# Editing an antibody against Clostridium single-stranded DNA-binding protein 1

The target was Clostridium single-stranded DNA-binding protein 1: MNKILLIGRMTKNPSIKQIETTGNNRCNFTIAVNRRVRNTNGENEADFIPVTVWGKTAENVARYMKKGYLVGVSGRLQVRTYQDVDGNRKYITEVVGEEVQFLETKKEAV

The starting antibody Fv, numbered sequentially along each chain, was: VH: EVQLQQSGPELVKPGASVKMSCKASGYTFTLLVIHWVKQKPGQGLEWIGYIVPAIGFTKYNEKFKGKATLTSDKSSSTAYMELSSLTSEDSAVYYCARIGFTSYWGQGTLVTVSA VL: DIVMTQSPATLSVTPGDRVSLSCRASQSIGIFLHWYRQKSHESPRLLIKYATESVSGIPSRFSGSGSGSDFTLSINSVEPEDVGVYYCQNLFGLPYTFGSGTKLEIK

All structures and binding outcomes here are computational predictions, not measurements.

## Heavy-chain F29->Y and L31->A, light-chain P95->S

In CDR-H1, F29 touched target M1 and L31 touched target L5 and G72, and both made backbone hydrogen bonds. P95, in CDR-L3, had no stable contact.

This candidate was predicted to bind much more weakly. It could not be placed reliably, so lost leucine packing is only a possible explanation.

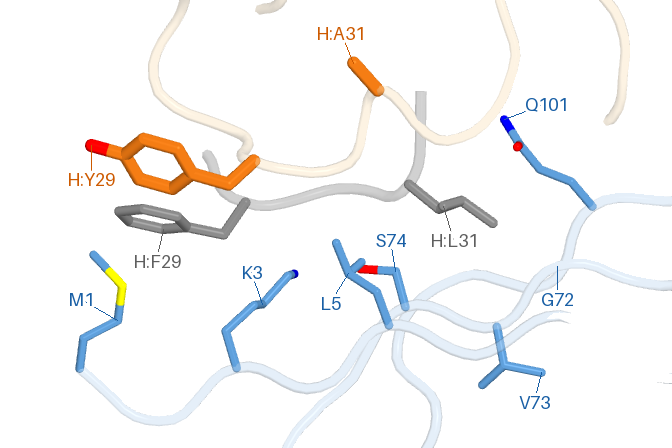
Heavy-chain L31->A and F29->Y, with old side chains gray, new ones orange, and target residues including M1, L5 and G72 blue. Here and below, any dashes link polar atoms that lie close in one sampled model; some don't hold up in repeat predictions, and the text doesn't count them.

## Heavy-chain K59->L, light-chain G93->L and Y96->F

K59 in CDR-H2 grazed target E104. In CDR-L3, G93 had no lasting contact, while Y96 hydrogen-bonded to the target's L103 backbone.

The replacements were predicted to impair binding. Phenylalanine lacks tyrosine's hydroxyl, but without a dependable pose the cause remained unclear.

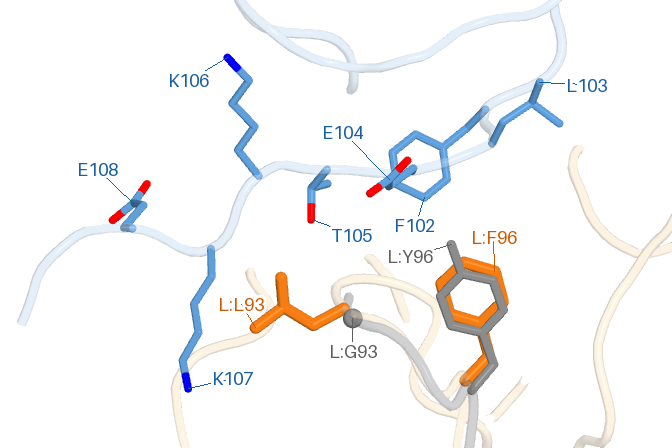
Light-chain Y96->F and G93->L beside target F102 through E108.

## Heavy-chain Y50->P and I55->A, light-chain L94->Y

In CDR-H2, Y50 hydrogen-bonded to target E104 and I55 rested against target I7. L94 in CDR-L3 met target E108.

The result was a poorer predicted binder. Y94 gained a bond to the target's L103 backbone, but P50 and A55 largely lost contact, which probably outweighed it.

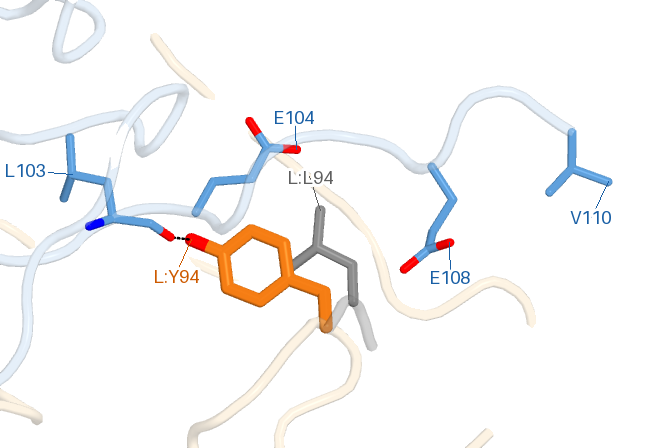
Light-chain L94->Y near target L103, E104 and E108.

## Heavy-chain F29->G, light-chain I31->F and F32->Y

F29 touched target M1 and bonded through its backbone to target K3 and S74. In CDR-L1, I31 met target Y64, and F32 met target Y69 and F102.

Predicted to bind more tightly, this candidate became the working design. Y32 hydrogen-bonded to target Y69 and the Y64 backbone, while F31 stayed against Y64. G29 made little contact, but heavy-chain Y27 and T30 gained bonds to target E99. The added hydrogen bonds plausibly helped.

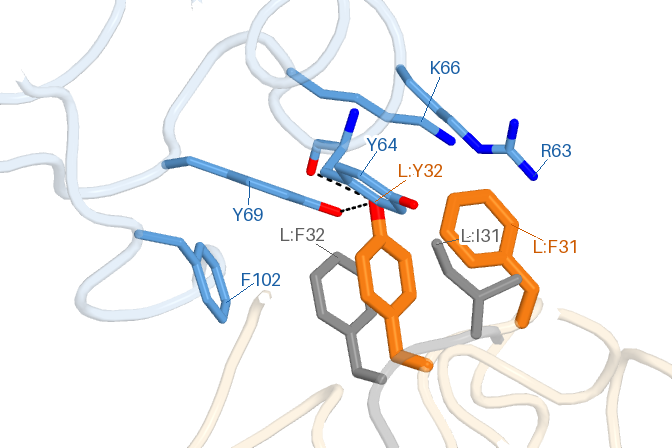
Light-chain F32->Y and I31->F near target Y64, Y69 and F102.

## Heavy-chain Y50->F, light-chain Y32->T

In the working design, Y50 lay against target L103, and Y32 bonded to target Y64 and Y69.

This pair was predicted to impair binding. F50 kept its packing, but T32 lost contact and light-chain F31 left target Y64. Threonine was probably too short to put its hydroxyl where tyrosine did.

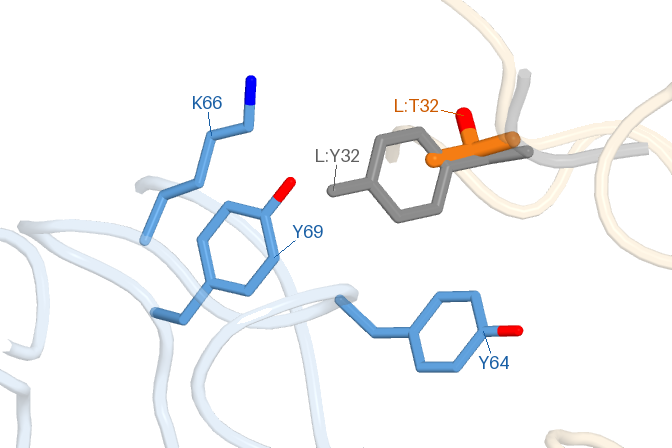
Light-chain Y32->T beside target Y64, K66 and Y69.

## Heavy-chain G100->Q, light-chain Y96->W

G100 in CDR-H3 had no consistent partner, while Y96 bonded to the target's L103 backbone.

The candidate was a better predicted binder, and both replacements were kept. Q100 packed against target F102 and hydrogen-bonded to its backbone, whereas W96 gave up its bond and only brushed F102. Glutamine's reach seems the likelier benefit, though neither change was tested alone.

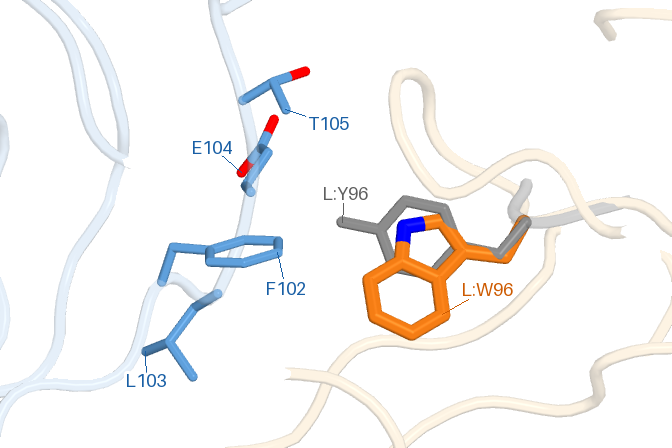
Light-chain Y96->W near target F102 and L103.

## Heavy-chain Y27->G, T30->K and V33->H

Within CDR-H1, Y27 bonded to target E99, T30 bonded to target S74 and E99, and V33 touched target Q101 and L103.

The trio was predicted to bind more weakly. H33 added a bond to target Q101, but G27 lost contact and K30 merely skimmed E99 despite their opposite charges. Dismantling the hydrogen bonds around E99 was the likely cost.

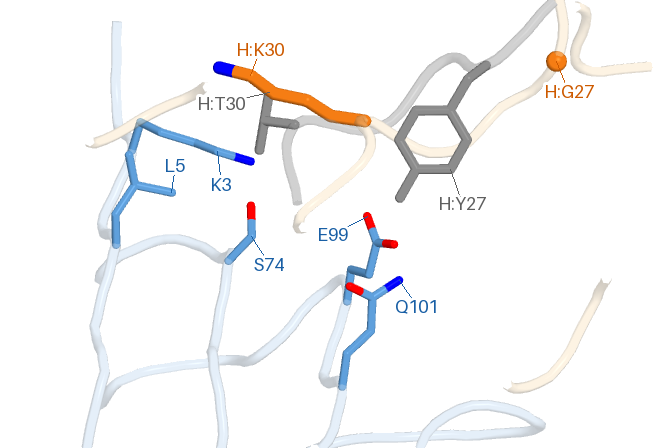
Heavy-chain T30->K and Y27->G near target K3, S74 and E99.

## Heavy-chain F57->Y, light-chain F92->Y

F57 in CDR-H2 covered target I7 and L70. F92 in CDR-L3 held target T105 through packing and a backbone hydrogen bond.

Predicted binding was essentially unchanged, so the working design stayed. Y57 retained only I7, and Y92 preserved both T105 interactions. Neither new hydroxyl appeared to find a partner.

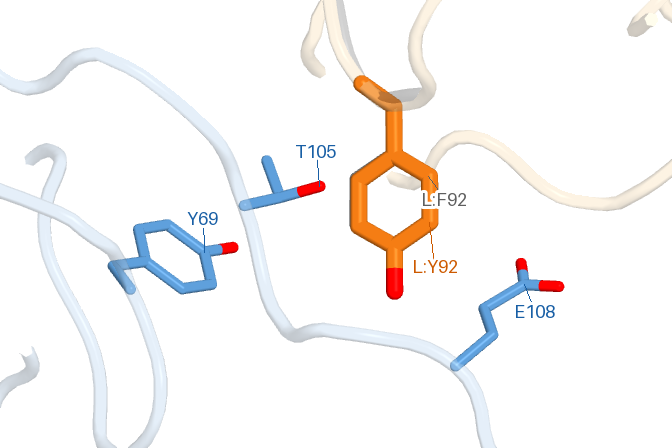
Light-chain F92->Y beside target Y69, T105 and E108.

## Heavy-chain L31->H, K59->Y and Q100->I

L31 nestled among target G72, V73, S74, E99 and Q101. K59 formed a salt bridge with target E104, and Q100 bonded to the target's F102 backbone.

This was a far poorer predicted binder, with no trustworthy pose. Polar histidine may have fitted leucine's site badly, and the other new side chains could not reproduce the salt bridge or hydrogen bond.

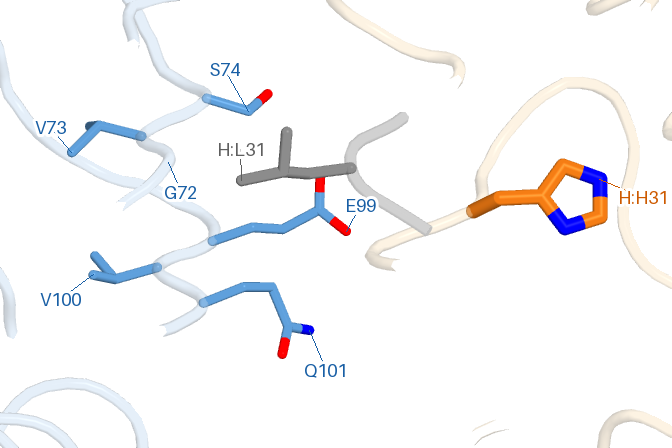
Heavy-chain L31->H, overlaid on the working design's pose, near target G72, E99 and Q101.

## Heavy-chain V33->I, Y50->M and Q100->S

V33 and Y50 both touched target L103, while Q100 engaged target F102.

Together the replacements were predicted to impair binding. I33 and M50 maintained their packing, but S100 only grazed target Q101, suggesting that serine was too short to reach the F102 backbone.

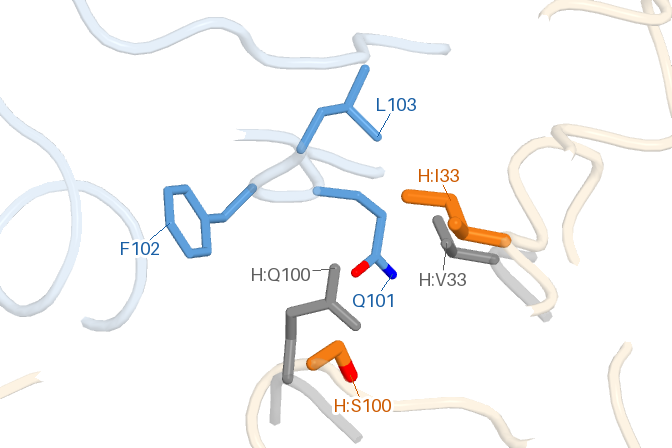
Heavy-chain V33->I and Q100->S beside target Q101, F102 and L103.

## Heavy-chain F57->W, light-chain Y32->R and G93->P

F57 sat against target I7 and L70, Y32 bonded to target Y64 and Y69, and G93 brushed target T105.

Weaker binding was predicted. W57 and P93 kept similar contacts, but R32 shifted to target T105 and light-chain F31 lost Y64. Releasing the two target tyrosines probably did the harm.

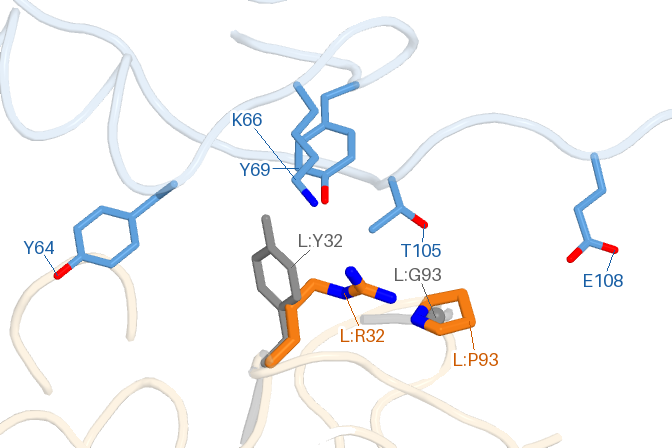
Light-chain Y32->R and G93->P near target Y64, Y69 and T105.

## Light-chain F31->D and F92->Y

F31 leaned on target Y64, and F92 on target T105.

This candidate was predicted to bind about equally well and was not adopted. Y92 kept its contacts, while D31 traded aromatic packing for a salt bridge with target R63, apparently an even exchange.

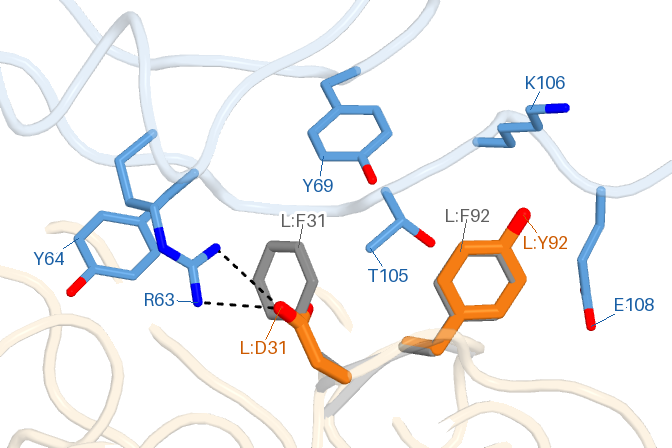
Light-chain F92->Y and F31->D near target R63, Y64 and T105.

## Heavy-chain I55->V, light-chain F31->M and G93->R

I55 contacted target L5 and I7, F31 met target Y64, and G93 lightly touched target T105.

Predicted binding hardly moved, leaving the working design in place. V55 lost I7 and M31 retained Y64, while R93 reached target E108 and bonded to the K106 backbone. Gains and losses may have cancelled.

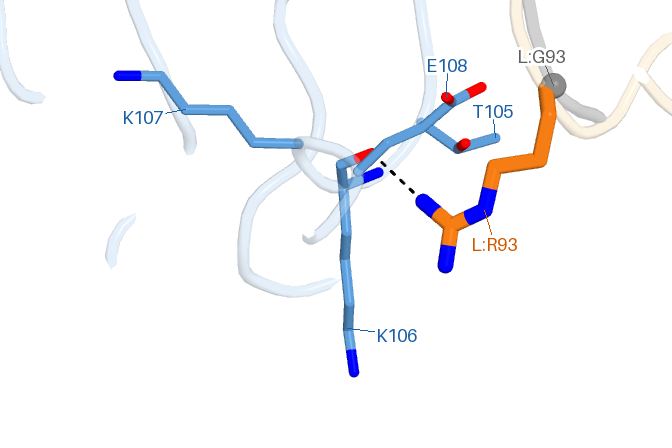
Light-chain G93->R beside target T105 through E108.

## Heavy-chain Y50->R and F57->E, light-chain L91->Y

Y50 and F57 covered the target's hydrophobic L103, I7 and L70. L91 in CDR-L3 skimmed target F102 and T105.

The candidate was a poorer predicted binder. R50 gained a salt bridge with target E104 and Y91 packed against F102, but E57 lost L70 and light-chain F31 lost target Y64. Placing a charge against a hydrophobic patch was plausibly costly.

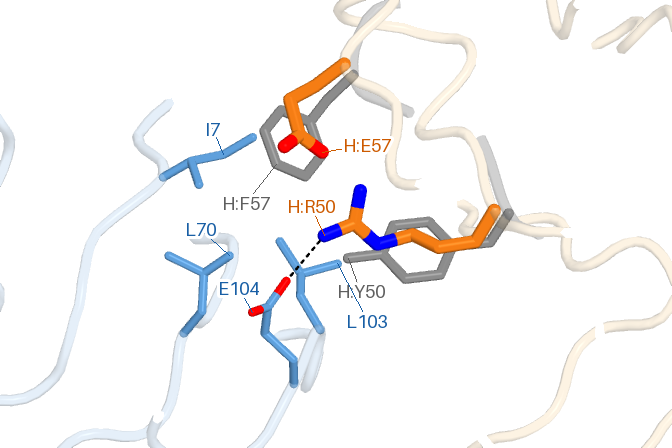
Heavy-chain Y50->R and F57->E near target I7, L70, L103 and E104.

## Heavy-chain P53->V and F101->Y, light-chain G30->E

F101 in CDR-H3 lay among target N60, Y64, M65, Q101 and F102. Neither P53 in CDR-H2 nor G30 in CDR-L1 made stable contact.

These replacements were predicted to improve binding and joined the working design. Y101 hydrogen-bonded to the target's V100 backbone, and E30 formed a salt bridge with target K66. Either could explain the gain, while V53 still had no steady partner.

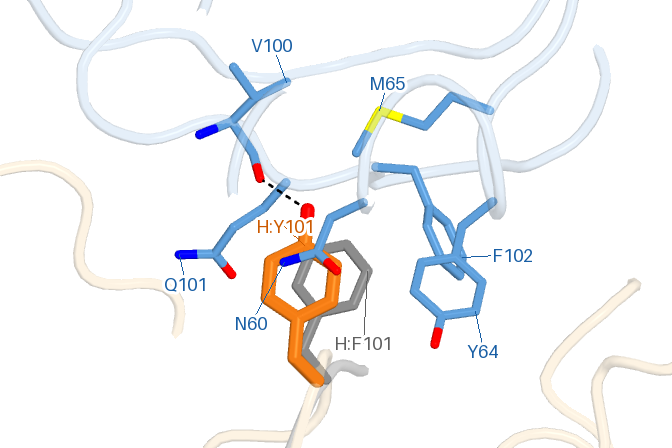
Heavy-chain F101->Y near target N60, Y64 and V100.

## Heavy-chain I55->Y, light-chain Y32->I

I55 touched target I7. Y32 bonded to target Y64 and Y69 and now also met F102 and T105.

This candidate was predicted to bind far more weakly. Y55 gained bonds to the target's L5 and L6 backbone, but I32 kept only its Y69 packing, and light-chain F31 again lost Y64. Removing Y32's ring and hydroxyl was the likeliest cause.

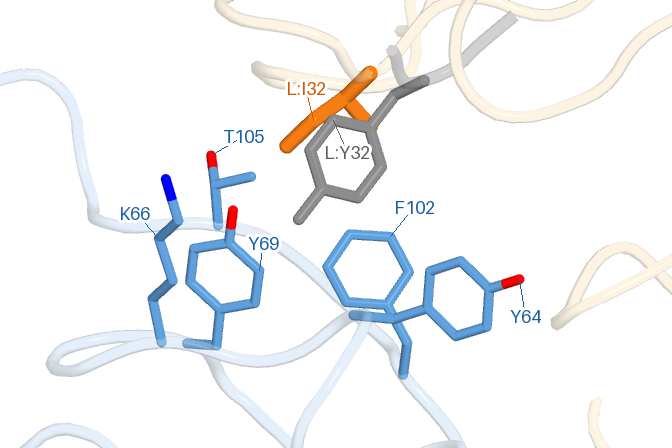
Light-chain Y32->I near target Y64, Y69, F102 and T105.

## What this target wants from a binder

The best design, a far better predicted binder than the start, carried heavy-chain F29->G, P53->V, G100->Q and F101->Y with light-chain G30->E, I31->F, F32->Y and Y96->W.

Its sequence was: VH: EVQLQQSGPELVKPGASVKMSCKASGYTGTLLVIHWVKQKPGQGLEWIGYIVVAIGFTKYNEKFKGKATLTSDKSSSTAYMELSSLTSEDSAVYYCARIQYTSYWGQGTLVTVSA VL: DIVMTQSPATLSVTPGDRVSLSCRASQSIEFYLHWYRQKSHESPRLLIKYATESVSGIPSRFSGSGSGSDFTLSINSVEPEDVGVYYCQNLFGLPWTFGSGTKLEIK

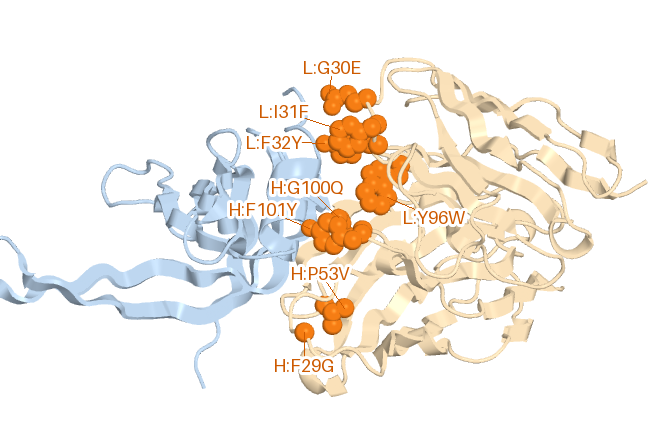
The final complex, with the target pale blue, the binder pale orange and changed side chains as orange spheres.

The predictions favored side chains that pack while also hydrogen-bonding to the target's backbone: light-chain Y32 at target Y64, heavy-chain Q100 at target F102, and heavy-chain Y101 at target V100.

Elsewhere on the heavy chain, they favored hydroxyl-bearing Y27 and T30 near target E99 and S74, aliphatic L31 against target G72 and V73, and hydrophobic packing from V33, Y50, I55 and F57 across target L103, I7 and L70. Acidic light-chain E30 and E53 complemented target K66 and R63, while light-chain positions 31 and 92 appeared to tolerate some change.

Candidates that replaced light-chain Y32 or heavy-chain L31, Y50 or Q100 were all poorer predicted binders, as were those that disrupted the bonds around target E99 or put charge beside I7. Because replacements always came in groups, these lessons remain inferences, but the predictions favored adding polar contacts while leaving those anchors intact.